The target is a metallo-beta-lactamase domain-containing protein from a bioreactor metagenome.

Target sequence: MCGVKFKIIHTPGHSPAHICVTTPDNVAYVGDALISYEVMRGSKLAYCVILREALESKEKLRNLNCNKYIVAHKGIYEDIFKLIDDNNDFFKEISVRVYNVINGTMTMEEIMRAVIKEFKISVKTIYKYNVLERMLRSYVEYLDETESIKLIMEDGFLKYIRNEEII

Starting minibinder: QNEDYEVELTEEQIAEAMELLEEAADGDGDDEIEEYLGSGSMSKKELKEFLKLFKNTNGKYERIAVAAWLYAVRVVRKQ

Backbone model:
Amino acid sequence: MCGVKFKIIHTPGHSPAHICVTTPDNVAYVGDALISYEVMRGSKLAYCVILREALESKEKLRNLNCNKYIVAHKGIYEDIFKLIDDNNDFFKEISVRVYNVINGTMTMEEIMRAVIKEFKISVKTIYKYNVLERMLRSYVEYLDETESIKLIMEDGFLKYIRNEEII
Amino acid sequence: QNEDYEVELTEEQIAEAMELLEEAADGDGDDEIEEYLGSGSMSKKELKEFLKLFKNTNGKYERIAVAAWLYAVRVVRKQ
Repeated sequence: MCGVKFKIIHTPGHSPAHICVTTPDNVAYVGDALISYEVMRGSKLAYCVILREALESKEKLRNLNCNKYIVAHKGIYEDIFKLIDDNNDFFKEISVRVYNVINGTMTMEEIMRAVIKEFKISVKTIYKYNVLERMLRSYVEYLDETESIKLIMEDGFLKYIRNEEII
Repeated sequence: QNEDYEVELTEEQIAEAMELLEEAADGDGDDEIEEYLGSGSMSKKELKEFLKLFKNTNGKYERIAVAAWLYAVRVVRKQ
């Protein structure tokens, strides 16, 4: 009796080592590579460690060609193309809101405070602060990588400023 | 790091992975599995709700996909 063959798909971004799994019967477990509509409706921010990679991994999922997709949090889908598009829009809209809190030259701690205020986030523990900081770094790094912001060094502080167009 | 690959699981390995998943959902699970699930993305409550969905479906391969995922992650953690 031969075993069952599974394909392991590397989908980093939500976590650095995140994977999806497909079966010979064309079922995919996509884990946290996609978030369900219920999660998107209930979330102020979306977690990932490396946003650029998370977005790239979502595009990779378009090529799975499965009949059923199991999302880790509250969802089974037969077609994920619209879910992928809506995930992309959700994460990118958050990145725009983060961009908009940056005024003048700011440190990460100043951006953090502005995001907490803008998104109305309750941060009452060090654990929640650290999770939020990791999450925020993924958006700030993405904005830098897409040239929406730039990094400067000022008196030993790493600071962030919008990369605004002339005119 | 971005390499996709194939893993072959026997029916015994799949059954073992399903048992570990059920133990984690009931709170009698291996601490190693519970630690991974906590660090991975799914709370214990969410895992129990997820398993209820599987128990109510005819989707044999859906349960096998989750078991294969847990097994593959366990192998990755060993490395």

Every structure here is a computed model of binder and target together, and every binding outcome is predicted rather than measured.

## Round 1

Should I expect V to M at binder position 66 to boost binding?

Result: Yes, a large boost is predicted. In the binder's fourth helix, V66 touches target Y29, while M66 also reaches target I70. The longer, flexible side chain probably fits this hydrophobic patch better, although hydrogen bonds to target H73 disappear elsewhere. This design becomes the current lead.

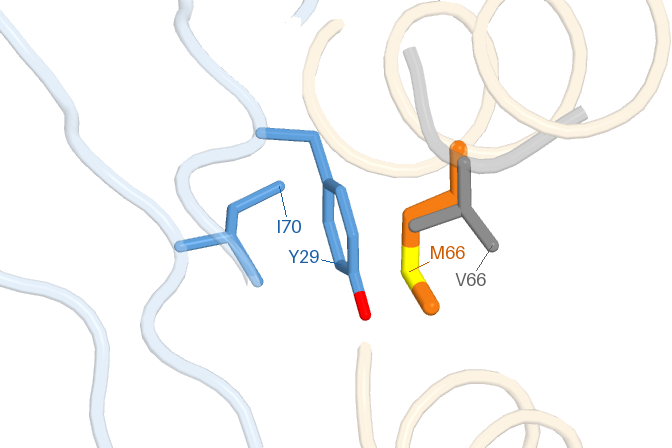
V to M at position 66 beside target Y29 and I70, with the old side chain gray, the new one orange and target residues blue. Each close-up shows one of several predicted models, with close polar atoms joined by dashes; the text goes by what most predictions agree on, which may be fewer bonds.

## Round 2

Are E to F at position 8 and I to V at position 64 a help, a hindrance, or neither?

Result: A major hindrance to predicted binding. On the binder's strand, F8 still lies against target G3 and K5 but cannot make glutamate's hydrogen bond to the G3 backbone. The smaller V64 still meets target F6, and the binder shifts. Either mutation could be responsible, and neither is kept.

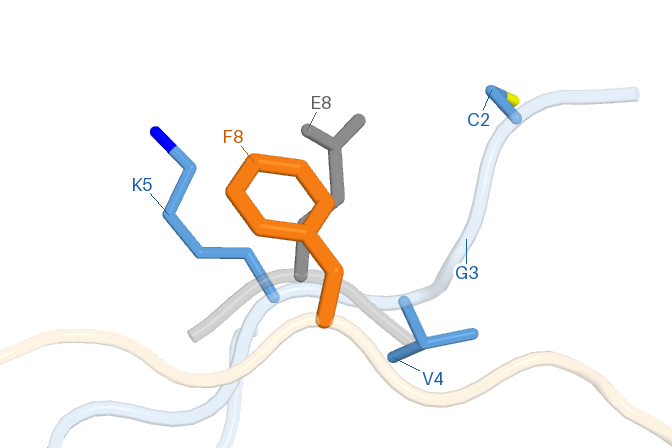
E to F at position 8, with target C2, G3, V4 and K5.

## Round 3

Could Y to M at position 5 and E to S at position 49 cost the binder some grip?

Result: No, the predicted grip tightens. M5 preserves tyrosine's backbone hydrogen bond and packing with target I8. In the third helix, E49 rests against target H73, which S49 only grazes. Binder V76 gains contact with target H10, but the contacts do not clearly explain the improvement. Both mutations join the current lead.

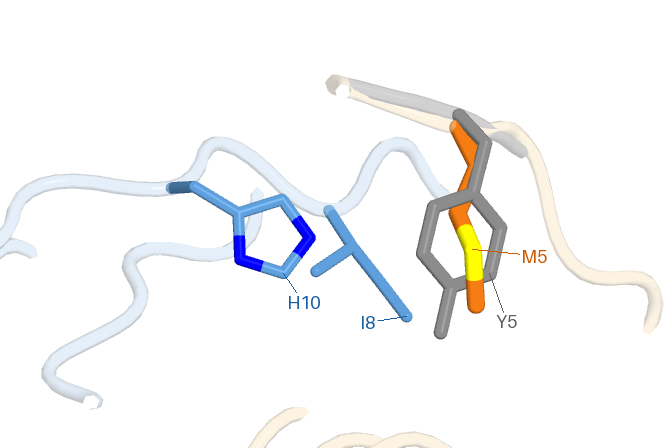
Y to M at position 5, with target I8 and H10.

## Round 4

How would W to N at position 69 change the interaction?

Result: It would weaken it greatly in the model. From the fourth helix, W69 covers target I19, C20, V21 and Y29 and hydrogen-bonds to the I19 backbone. N69 reaches only V21 and Y29, and the binder moves. This particular lead seems to rely on the large ring for its seating, so W69 stays.

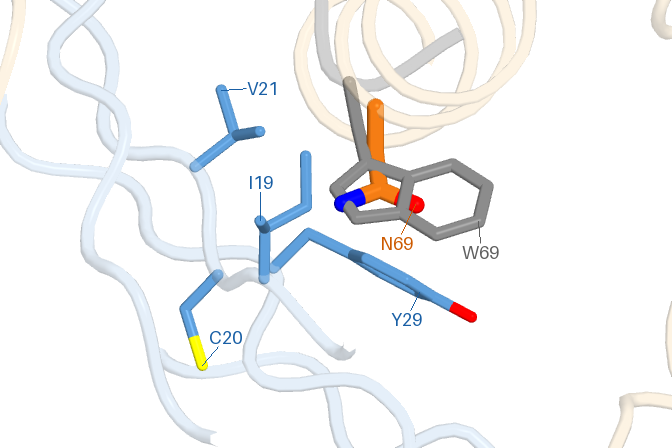
W to N at position 69, with target I19, C20, V21 and Y29.

## Round 5

Following N to I at position 2 and W to N at position 69, how does the binder compare with the current lead?

Result: It is predicted to bind far worse. Loop residue N2 touches target H10; I2 adds a backbone hydrogen bond there and contact with target A17. N69 again loses target I19 and C20, and the binder shifts. The loop's gains apparently cannot compensate, and both mutations are dropped.

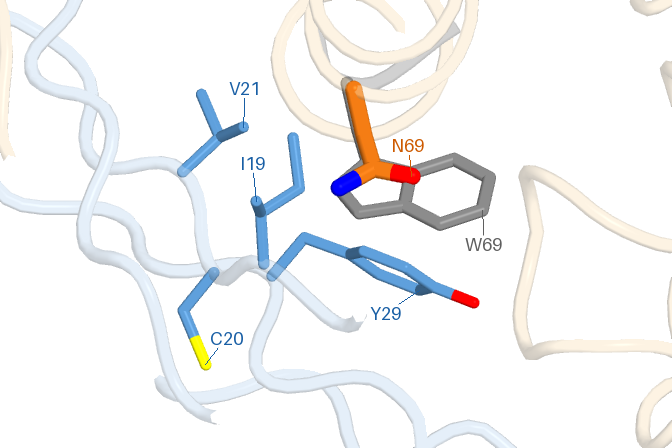
W to N at position 69, beside target I19, C20, V21 and Y29.

## Round 6

Should I expect L to V at position 53 and A to V at position 68 to boost binding?

Result: No, expect a steep decline. In the third helix, L53 leans on target I70, whereas V53 only brushes target I76. V68 keeps alanine's contact with target F6 and adds target V21. The binder shifts, perhaps through losing leucine's reach, but the two effects are not separated here. Neither mutation is kept.

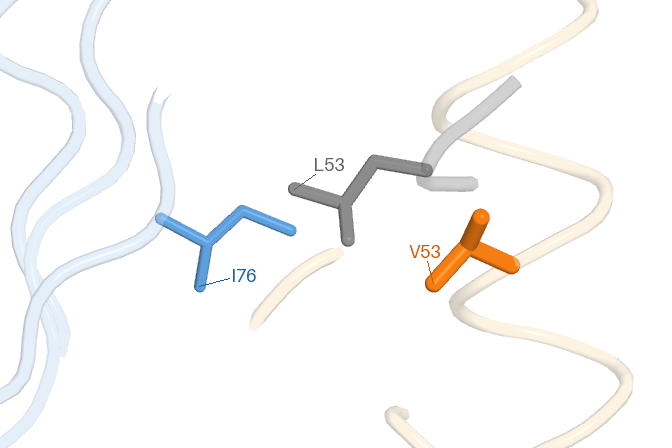
L to V at position 53 near target I76, with the old binder laid onto the new pose.

## Round 7

What is the verdict on Y to K at position 61 with A to V at position 68: help, hindrance, or neither?

Result: A help, the model predicts. K61, like tyrosine, touches target D25, and its positive charge may suit that acidic neighbor. V68 again adds target V21 to F6, plausibly filling hydrophobic space. Neither earns sole credit, though valine here is evidently tolerable, casting suspicion on V53 in round 6. Both enter the current lead.

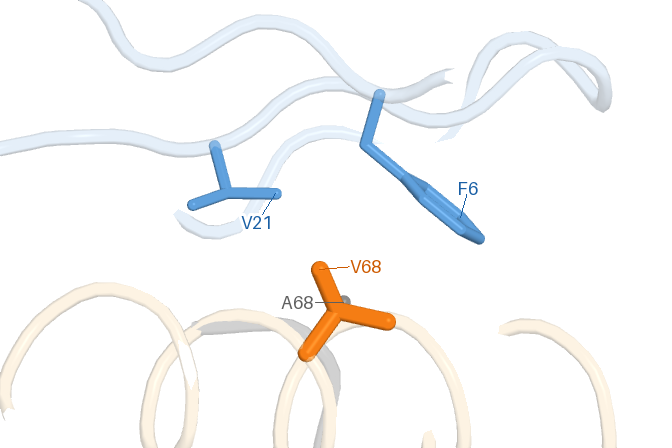
A to V at position 68, with target F6 and V21.

## Round 8

Could L to T at position 53 and E to L at position 62 loosen the binder's grip?

Result: Yes, the predicted grip loosens sharply. T53 gives up target I70 and hardly reaches target I76. In the fourth helix, L62 touches target V27 and I70 but forfeits glutamate's salt bridge to target K68. Losing that charge pair is a plausible cause. Both mutations are discarded.

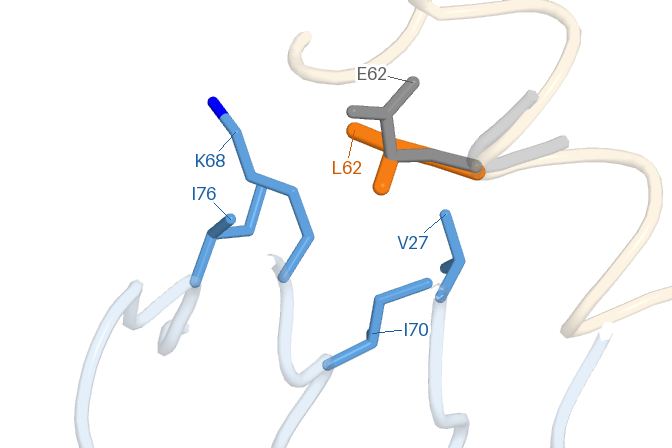
E to L at position 62, with target V27, K68, I70 and I76.

## Round 9

How would A to P at position 65 change the interaction?

Result: It would weaken it severely, by prediction. P65 retains alanine's contact with target V27 and adds target T23, but binder A72 and V76 lose target I8. Proline lacks a backbone amide hydrogen and probably distorts the fourth helix. A65 stays.

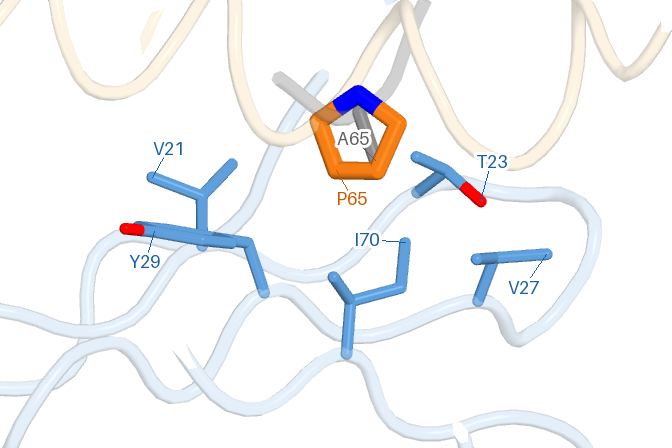
A to P at position 65, with target V21, T23, V27, Y29 and I70.

## Round 10

After L to Y at position 9 and E to A at position 62, how does binding compare with the current lead's?

Result: It is predicted to be worse. Y9 keeps leucine's backbone pairing with target V4 and contact with target F6. A62 still touches target I70 but loses the salt bridge to target K68. This again suggests that the charge matters, although tyrosine's bulk may contribute. Neither is adopted.

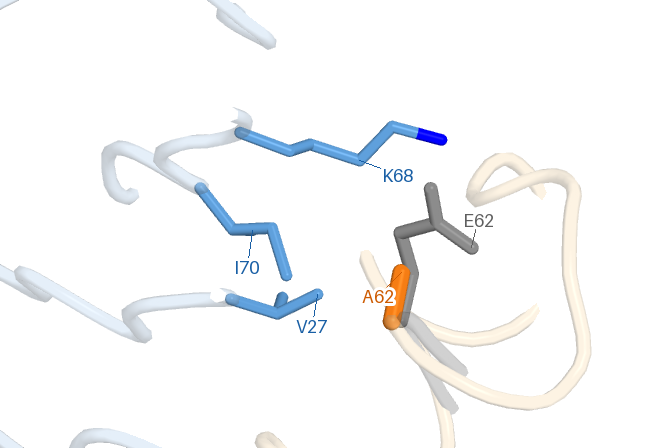
E to A at position 62, with target V27, K68 and I70.

## Round 11

Should I expect L to T at position 53 alone to boost binding?

Result: No, expect little change. T53 trades target I70 for target A72 and H73, hydrogen-bonding to the H73 backbone, which may offset the lost packing. This points toward L62 as the likelier problem in round 8, though T53 sits differently there. The current lead keeps L53.

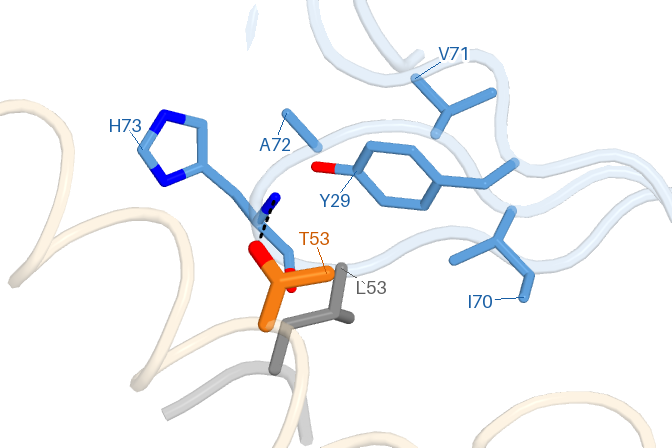
L to T at position 53, with target Y29, I70, V71, A72 and H73.

## Round 12

Do E to M at position 6 and A to I at position 72 help, hinder, or do neither?

Result: They hinder predicted binding. On the strand, M6 extends from target K5 to F6 and K7. In the fourth helix, I72 extends from target I8 to I19 and V21. Meanwhile, binder D4 loses its hydrogen bond to target H10 and switches its salt bridge from target K60 to K7. The added bulk may disturb the fit, and neither mutation is kept.

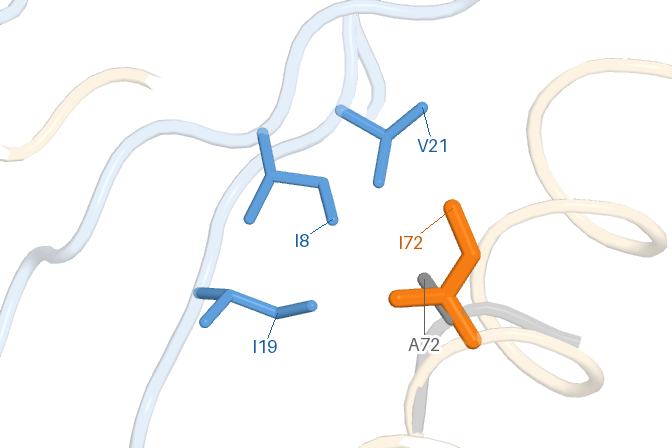
A to I at position 72, with target I8, I19 and V21.

## Round 13

Could N to V at position 2 cost the binder some grip?

Result: No, the modeled grip stays about as before. N2 only skims target H10 in the current lead, while V2 rests against it and forms a backbone hydrogen bond. Contacts so near the chain's end may be too mobile to add much. N2 stays.

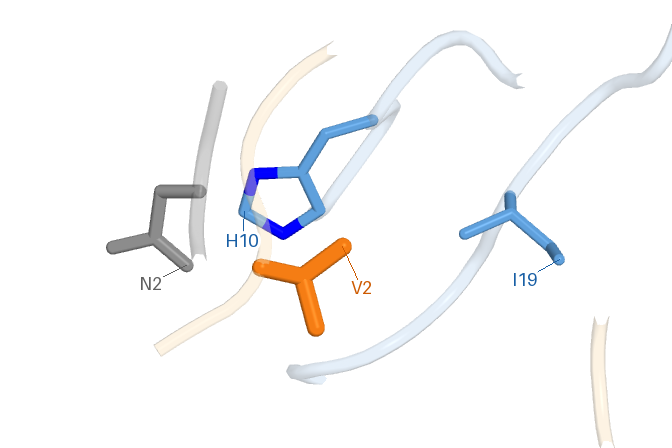
N to V at position 2, with target H10 and I19.

## Round 14

How would I to L at position 64 change the interaction?

Result: It is expected to make little difference. I64 has no consistent target contact in the current lead, whereas L64 reaches target F6. Several binder residues already cover that ring, so another may be redundant. The mutation is not retained.

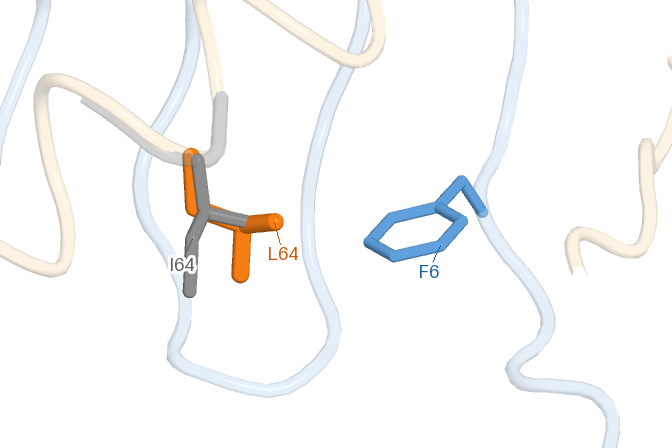
I to L at position 64, with target F6.

## Round 15

Following N to I at position 2 and W to N at position 69, now alongside K61 and V68, how does the binder compare with the current lead?

Result: It is predicted to bind comparably. I2 again engages target H10 and A17, and N69 again loses target I19 and C20. Unlike in round 5, the binder stays in place. K61, V68 or both may steady it enough to reduce its reliance on tryptophan. The current lead is unchanged.

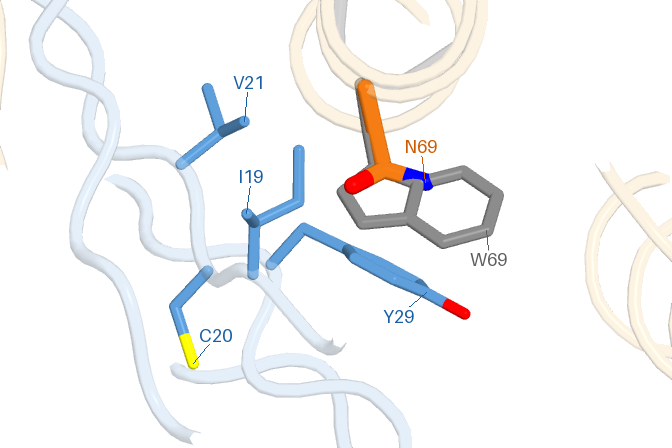
W to N at position 69, near target I19, C20, V21 and Y29.

## Round 16

Should I expect E to L at position 62 and A to P at position 65 to boost binding?

Result: No, expect a large decline. The model cannot place this binder reliably, so its contacts are unknown. E62 pairs with target K68 and A65 touches target V27 in the current lead; removing the charge while straining the helix plausibly undermines that region. Both mutations are dropped.

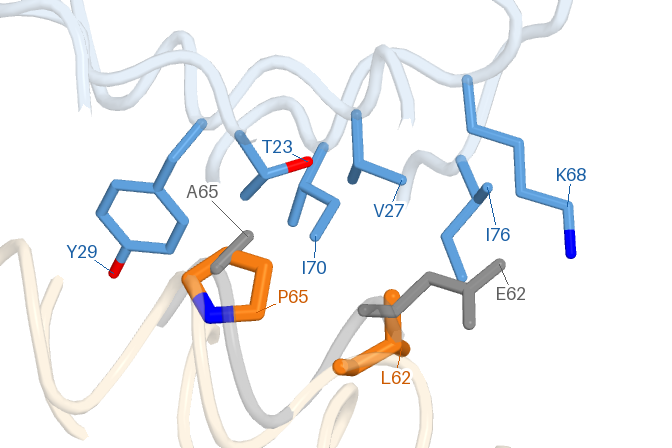
E to L at position 62 and A to P at position 65, with target T23, V27, Y29, K68, I70 and I76.

## What the target wants

The best design carries M5, S49, K61, M66 and V68 from rounds 1, 3 and 7, and is predicted to bind far better than the start.

Final sequence: QNEDMEVELTEEQIAEAMELLEEAADGDGDDEIEEYLGSGSMSKKELKSFLKLFKNTNGKKERIAMAVWLYAVRVVRKQ

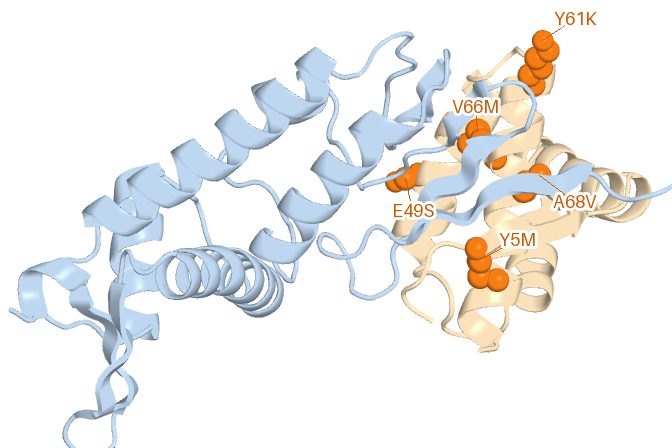
The final complex, with the target pale blue, the binder pale orange and side chains that differ from the start as orange spheres.

The predictions favor a binder strand whose positions 5, 7 and 9 pair through their backbones with target I8, F6 and V4, together with a helix covering the target's hydrophobic strands. On that helix they favor flexible methionine at 66 against target Y29, small residues at 65 and 72, and valine at 68 together with lysine at 61 near target D25. Glutamate at 62, opposite target K68, appears worth preserving. So does tryptophan at 69, though its importance depends on the surrounding design.

The predictions argue against proline at 65 and, less certainly because the mutations come in pairs, against an uncharged residue at 62, valine at 53 or phenylalanine at 8. Extra contacts at 2 or 64 alone bring no predicted gain.